# Reshaping a nanobody against an FtsK gamma domain protein

The target was an FtsK gamma domain-containing protein from Anaerolineae, possibly just one domain of it, and the binder was a nanobody.

Target sequence: MNSTTNFEVTQDVRQKVIKFVIQNGFITNRQCRLLLGIGYGQAIALFRKLVESGELIREGKTSSVRYRLPIK

Starting nanobody: QVQLVESGGGLVQAGGSLRLSCAASRRLRNVILVAWFRQAPGKEREFVAKIEDSDGSTTYGDSVKGRFTISRDKGKNTVYLQMDSLKPEDTAVYYCAALLKDSYSPSGRVNVYWGQGTQVTVSS

Predicted starting complex, target first:
């Protein structure tokens, strides 16, 4: 009975992630988990939504994946 | 559509000062923050400074802290970057960016708008 599956991608969550990326240049899955206190799968789902919406772009392959602001 | 225009760049000797401006094409609404970035040849774009709309708080990158000051002119909807004690390593194209809430989006999207950049060159 773990209710961690009820994570919602609110505007506050979006802002936290985007502000982190502004200052750090990028965000990784590990950084996202630490920033938001969420699990690996939840961070993947969040990144998928942010990439699909055009708020972030995904770079790199496998162990070097990171997410940045779209330029222009 | 929002457009940001940077100005104030140019050539200056080391130790000198410049003031950059970032002006919006229209009054910005739902602003979260405005930030300055810079990009030197062959390098990735790096964070310089930001100012939060809600409380006016500022944050600076380590390489510019103590030398650069970000500020806002509420009446003209303009954000400035005062750059003092300039060094050759500050040579870059400087970009402003504005982070806005999309209050009409059901998803709660956050939008980033970039300026076209202004060149700053610091000679020794």
């Amino acid at each position: 009975m773990n209710s961690t599956t009820n994570f919602e991608v609110t505007q506050d969550v979006r802002q936290k992630v985007i502000k982190f990326v502004i200052q750090n240049g990028f965000i990784t899955n590990r950084q996202c988990r630490l920033l938001l206190g969420i699990g690996y799968g939840q961070a993947i789902a969040l990144f998928r939504k942010l990439v699909e919406s055009g708020e972030l772009i995904r770079e790199g392959k496998t162990s070097s994946v990171r997410y940045r602001l779209p330029i222009k | 559509q929002v457009q940001l225009v940077e100005s104030g760049g140019g050539l200056v000797q080391a130790g000198g000062s410049l003031r950059l401006s970032c002006a919006a094409s229209r009054r910005l609404r739902n602003v979260i923050l405005v930030a300055w970035f810079r990009q030197a040849p062959g390098k990735e774009r790096e964070f310089v400074a930001k100012i939060e709309d809600s409380d006016g708080s500022t944050t600076y990158g380590d390489s510019v802290k103590g030398r650069f000051t970000i500020s806002r002119d509420k009446g003209k909807n303009t954000v400035y970057l005062q750059m003092d004690s300039l060094k050759p390593e500050d040579t870059a194209v400087y970009y402003c960016a504005a982070l806005l809430k999309d209050s009409y989006s059901p998803s709660g999207r956050v939008n980033v708008y970039w300026g076209q950049g202004t060149q700053v060159t610091v000679s020794s």

The target's site combined a helical stretch (Gln11, Arg14, Gln15, Ile18, Lys19, Ile22, Gln23) with Ser53, also helical, and the loop residues Val9, Glu55, Leu69, Pro70 and Lys72. Numbering is sequential along each chain and follows no antibody scheme.

All structures and outcomes here were computed, and none was measured by experiment. Each step made replacements in the best nanobody so far, called the parent, and was compared with it.

## 1. A35S/R109K

In the binder, Ala35 (CDR1) grazed target Ile22, and Arg109 (CDR3) rested against target Glu55. The short version: likely much worse binding, so the parent stayed. No reliable pose emerged, and neither replacement could be singled out.

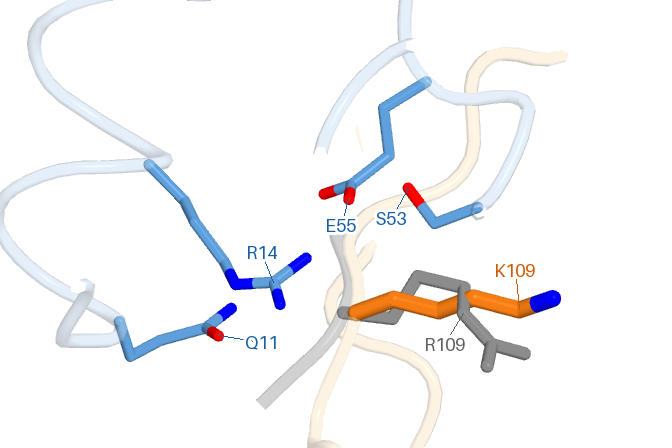
R109K near target Gln11, Arg14, Ser53 and Glu55, with the old side chain gray, the new one orange and target residues blue. Only one of the repeated predictions is pictured each time, with dashes for its possible hydrogen bonds; the text follows the consensus of the predictions, so the two can differ.

## 2. V34M/K101R

Binder Val34 (CDR1) had no steady target contact, while Lys101 (CDR3) lay against target Gln11. This variant's predicted affinity fell far below the parent's, and it was dropped. Both side chains grew, but without a trustworthy pose, crowding was only a guess.

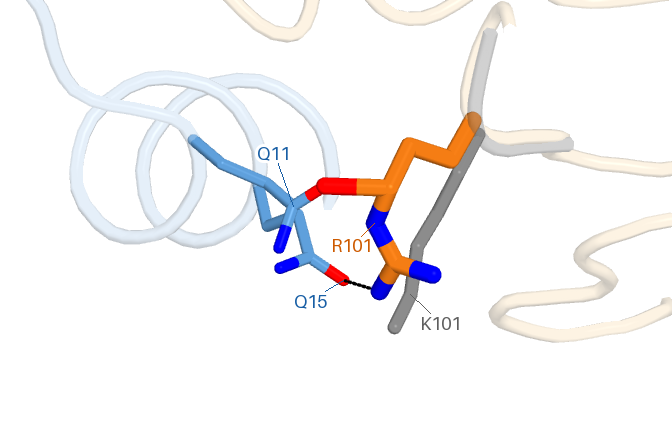
K101R with target Gln11 and Gln15.

## 3. E52N/G108S

Binder Glu52 (CDR2) formed a salt bridge with target Lys19, and the backbone of Gly108 (CDR3) hydrogen-bonded to target Gln11. A note on this pair: predicted binding went down, and the parent stood. Ser108 kept the backbone bond and added packing on Gln11, but neutral Asn52 made no lasting contact. The missing salt bridge was the likelier cost.

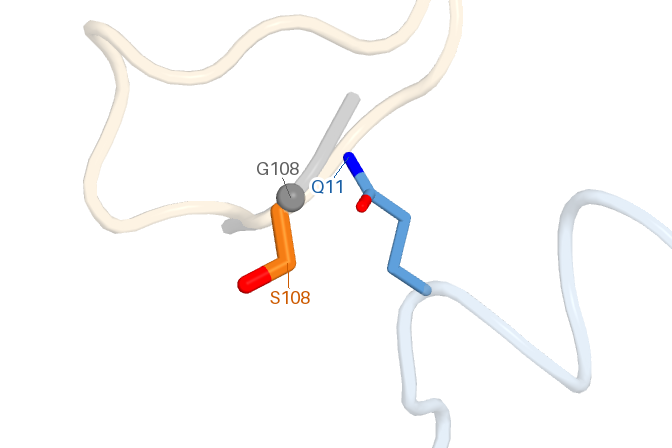
G108S beside target Gln11.

## 4. L33Y/V110Y

Binder Leu33 (CDR1) packed against target Lys19 and Ile22, and Val110 (CDR3) made a backbone hydrogen bond to target Glu55. With tyrosine tried at both, binding dropped sharply, per the model, and the pair was discarded. The pose was uncertain; either ring may have been too bulky.

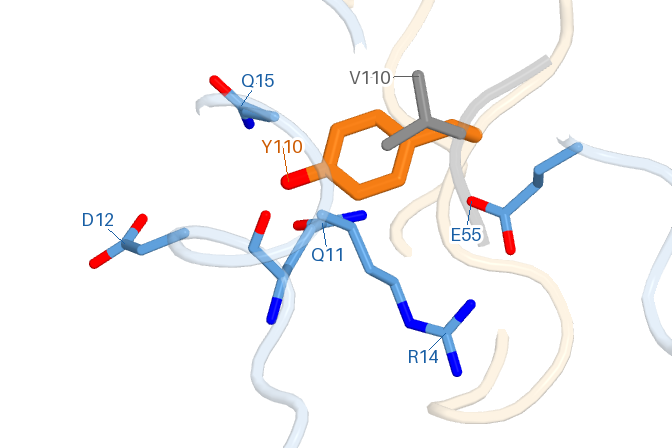
V110Y overlaid on the parent's pose, near target Gln11, Arg14, Gln15 and Glu55.

## 5. E52W/K101S

Binder Glu52 paired with target Lys19, and Lys101 touched target Gln11. In short, binding was likely far worse, and the parent remained. The variant could not be placed with confidence. Tryptophan cannot form a salt bridge, which made it a plausible suspect, though it was not tested alone.

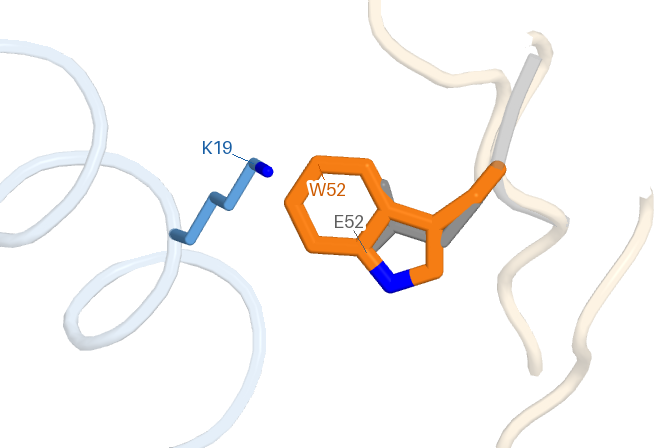
E52W on the parent's pose, next to target Lys19.

## 6. L33V/R109L

Binder Leu33 covered target Lys19 and Ile22, while Arg109 met target Glu55. The variant's modelled affinity decreased greatly, and it was set aside. The nanobody took a different pose, with Val33 brushing target Leu34 and Leu109 against target Phe26. A shorter side chain at 33 and a lost charge at 109 may each have loosened the original arrangement.

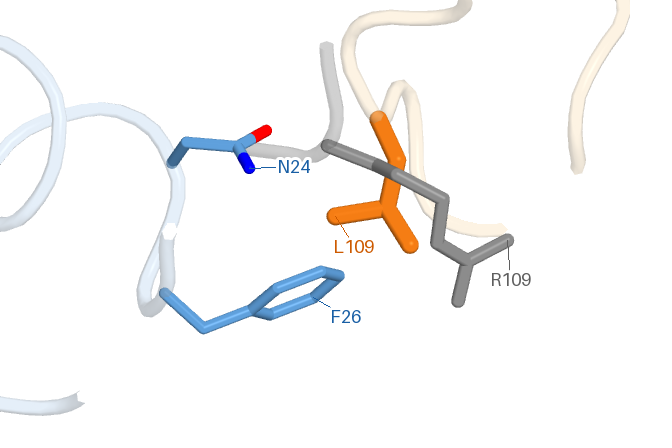
R109L near target Asn24 and Phe26, with the parent laid onto the variant's pose.

## 7. L33Y/G108D

Binder Leu33 sat on target Lys19 and Ile22, and Gly108 bonded through its backbone to target Gln11. Predicted binding went down steeply, leaving the parent in place. No convincing pose formed. Tyr33 had now fared poorly with two different partners, which cast suspicion on it without clearing Asp108.

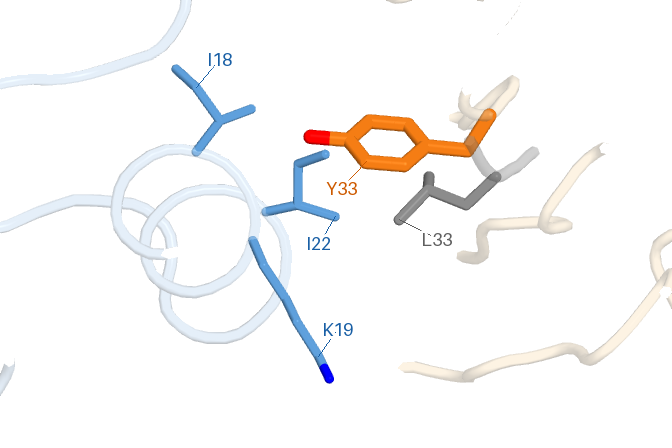
L33Y with target Ile18, Lys19 and Ile22.

## 8. I32E/R109N

Binder Ile32 (CDR1) leaned on target Gln15, and Arg109 on target Glu55. When this pair was tried, modelled binding fell a long way, so it was not kept. The pose was unresolved. Losing either a nonpolar surface or a positive charge near Glu55 could have mattered.

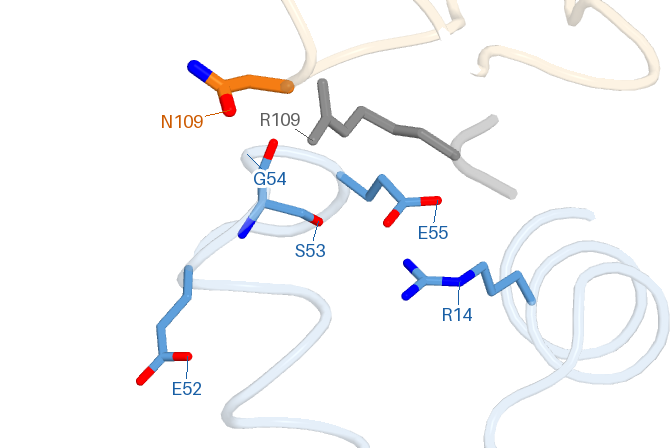
R109N on the parent's pose, near target Arg14, Ser53 and Glu55.

## 9. G108T/R109K

Binder Gly108 made its backbone bond to target Gln11, and Arg109 packed against target Glu55. The short version: likely better binding, and this became the parent.

Thr108 packed on Gln11 and hydrogen-bonded to target Arg14, while binder Ser107 lost its own bond to Arg14. Lys109 stayed against Glu55, hydrogen-bonded to the backbone of target Ser53, and used its own backbone to bond to Gln11. This richer polar network probably helped. Since Lys109 also featured in step 1, that result now pointed toward A35S.

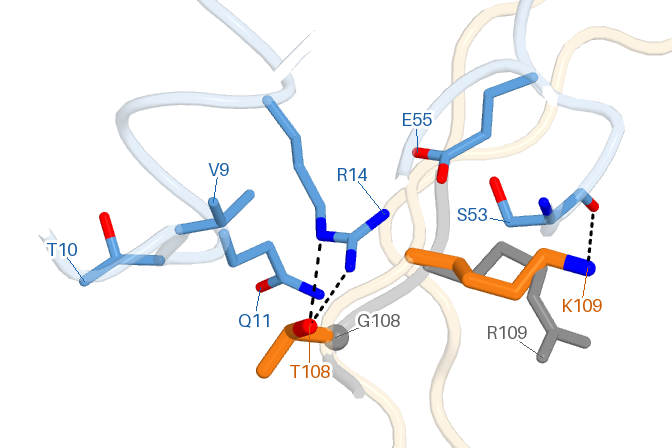
G108T/R109K among target Gln11, Arg14, Ser53 and Glu55.

## 10. T108G/V110L

Binder Thr108 engaged target Gln11 and Arg14. Val110 packed on target Arg14 and Ile18, with its backbone bonded to Glu55. The variant's predicted affinity increased over the parent's, and it was carried forward.

Leu110 kept those contacts and also reached target Gln15. Restoring Gly108 brought back its bond to Gln11 and Ser107's to Arg14, although binder Lys109 lost its bond to Gln11 and binder Leu99 left target Ile22. Leucine's longer reach likely filled the helix surface better, and Thr108 proved dispensable in this setting.

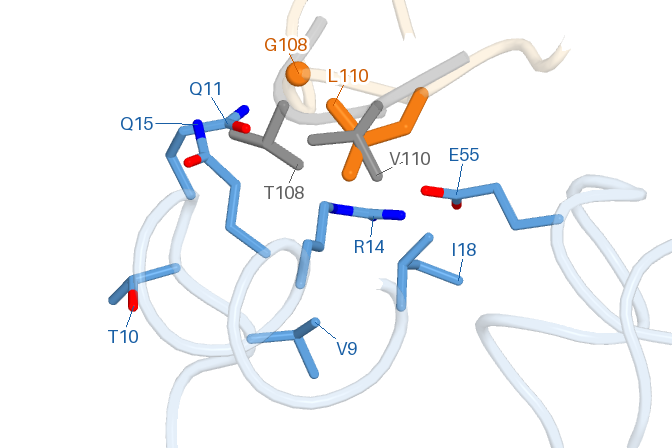
T108G/V110L with target Gln11, Arg14, Gln15, Ile18 and Glu55.

## 11. E52K/K109R

Binder Glu52 held target Lys19, while Lys109 touched target Glu55 and bonded to the Ser53 backbone. A note on this pair: computed binding went far down, and the parent was retained. Arg109 reproduced lysine's contacts, but Lys52 put a positive charge beside Lys19, and binder Lys50 lost touch with target Gln23. Repulsion in place of a salt bridge was the probable cause.

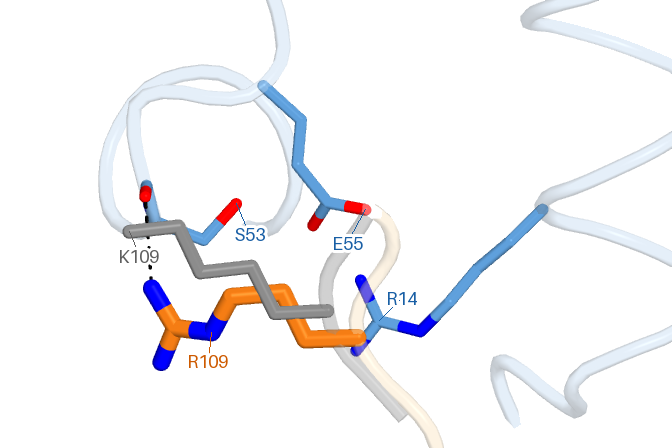
K109R beside target Arg14, Ser53 and Glu55.

## 12. K101S/V112I

In the binder's CDR3, Lys101 rested on target Gln11 and Val112 only skimmed target Leu69. With this pair tried, binding rose, per the model, giving a new parent.

Ser101 hydrogen-bonded to Gln11, Ile112 packed against target Leu69 and Pro70, and binder Leu110 gained contact with Gln11. A small hydroxyl group suits a glutamine's amide, and an extra carbon can close a nonpolar gap, so either may have helped. Ser101's presence here also made Trp52 the likelier problem in step 5.

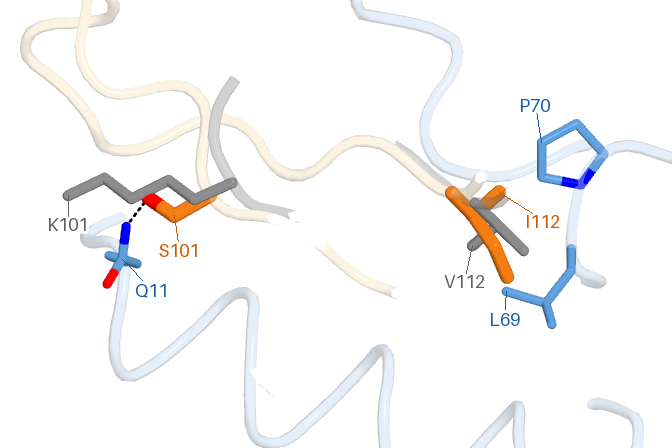
K101S/V112I with target Gln11, Leu69 and Pro70.

## 13. L99E/S101N

Binder Leu99 (CDR3) packed on target Ile18, and Ser101 bonded to target Gln11. In brief, binding was likely much worse, so the parent stayed. No dependable pose was found. A carboxylate against isoleucine would be costly to bury, though Asn101 may have contributed.

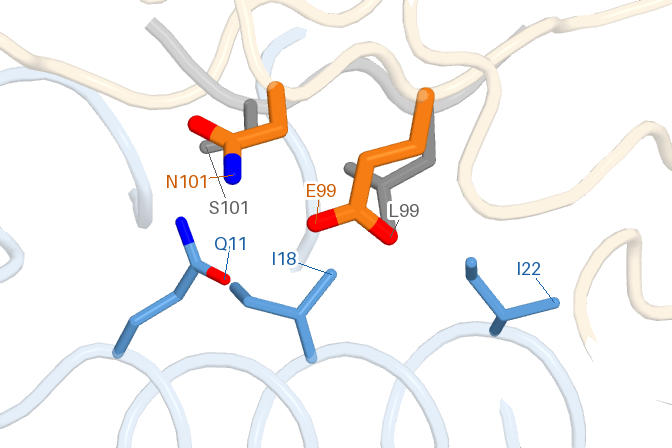
L99E/S101N on the parent's pose, with target Gln11, Ile18 and Ile22.

## 14. L33I/T59S

Binder Leu33 lay across target Lys19 and Ile22, and Thr59 (CDR2) had slight contact with target Gln23. The variant's expected affinity decreased relative to the parent, which was kept. Ile33 touched the same residues and Ser59 gained a hydrogen bond to Gln23, while binder Lys50 lost its packing there. These contacts did not clearly explain the decline.

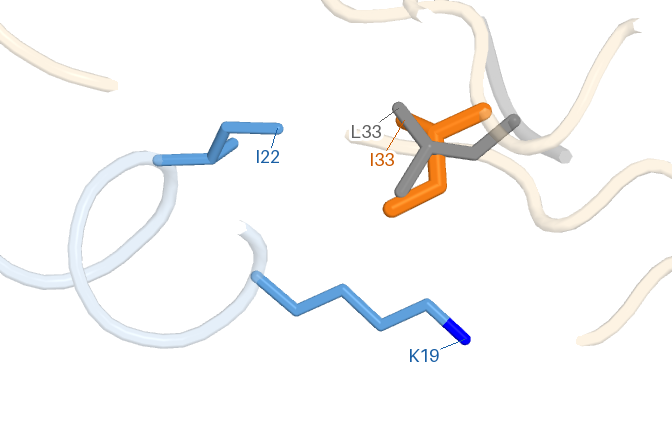
L33I against target Lys19 and Ile22.

## 15. L33R/L110Y

Binder Leu33 contacted target Lys19 and Ile22. Leu110 spanned target Gln11, Arg14, Gln15 and Ile18, with a backbone bond to Glu55. Predicted binding went down heavily, and the pair was rejected. The model settled on no firm pose. Arginine might have repelled Lys19, and tyrosine, as in step 4, might not have fitted at 110.

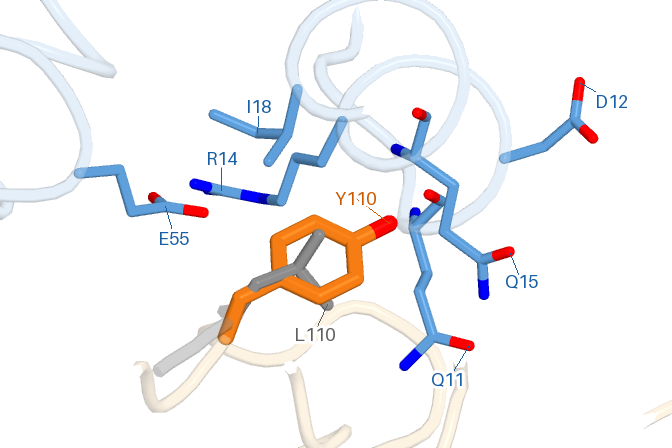
L110Y on the parent's pose, among target Gln11, Arg14, Gln15, Ile18 and Glu55.

## 16. I32E/E52W

Binder Ile32 packed against target Gln15, and Glu52 bridged to target Lys19. With this pair tried, modelled binding dropped greatly, and the parent held. The pose remained in doubt. Both replacements had appeared in poor variants before, and each presumably gave up a useful contact.

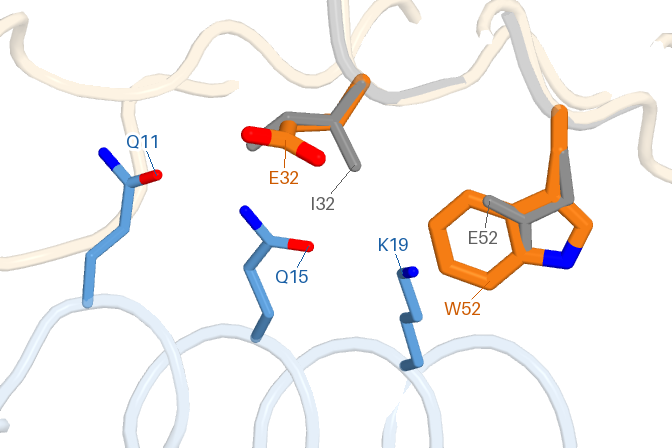
I32E/E52W on the parent's pose, near target Gln11, Gln15 and Lys19.

## What this target wants from a binder

The best design came from step 12 and carried K101S/R109K/V110L/V112I, all in CDR3. Its interface was modelled confidently, and it was predicted to bind far better than the starting nanobody.

Final sequence: QVQLVESGGGLVQAGGSLRLSCAASRRLRNVILVAWFRQAPGKEREFVAKIEDSDGSTTYGDSVKGRFTISRDKGKNTVYLQMDSLKPEDTAVYYCAALLSDSYSPSGKLNIYWGQGTQVTVSS

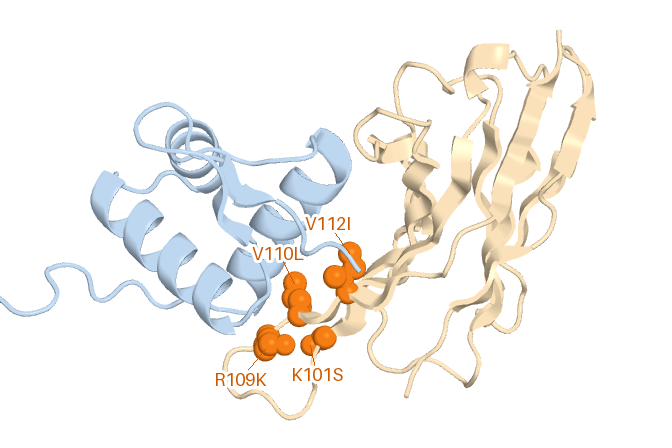
The whole final complex, with the target pale blue, the binder pale orange and side chains changed from the start as orange spheres.

The predictions favored aliphatic side chains along the target's helix: binder Ile32 on Gln15, Leu33 on Lys19 and Ile22, Leu99 on Ile18, and Leu110 reaching from Gln11 to Ile18. Binder Ile112 and framework Trp114 covered target Leu69 and Pro70, while framework Phe37 and Phe47 met target Ile22. Those framework residues were never varied.

Around this packing, the models preferred an acidic Glu52 opposite target Lys19, a small polar Ser101 at target Gln11, and Lys109 beside target Glu55. Backbone hydrogen bonds ran from binder Ser107 to target Arg14 and from binder Leu110 to target Glu55.

The predictions argued against giving up binder Glu52 or Leu33, putting acids at 32 or 99, placing tyrosine at 110, or removing the positive charge at 109. Because replacements came in pairs, these cautions remain inferences about any single position.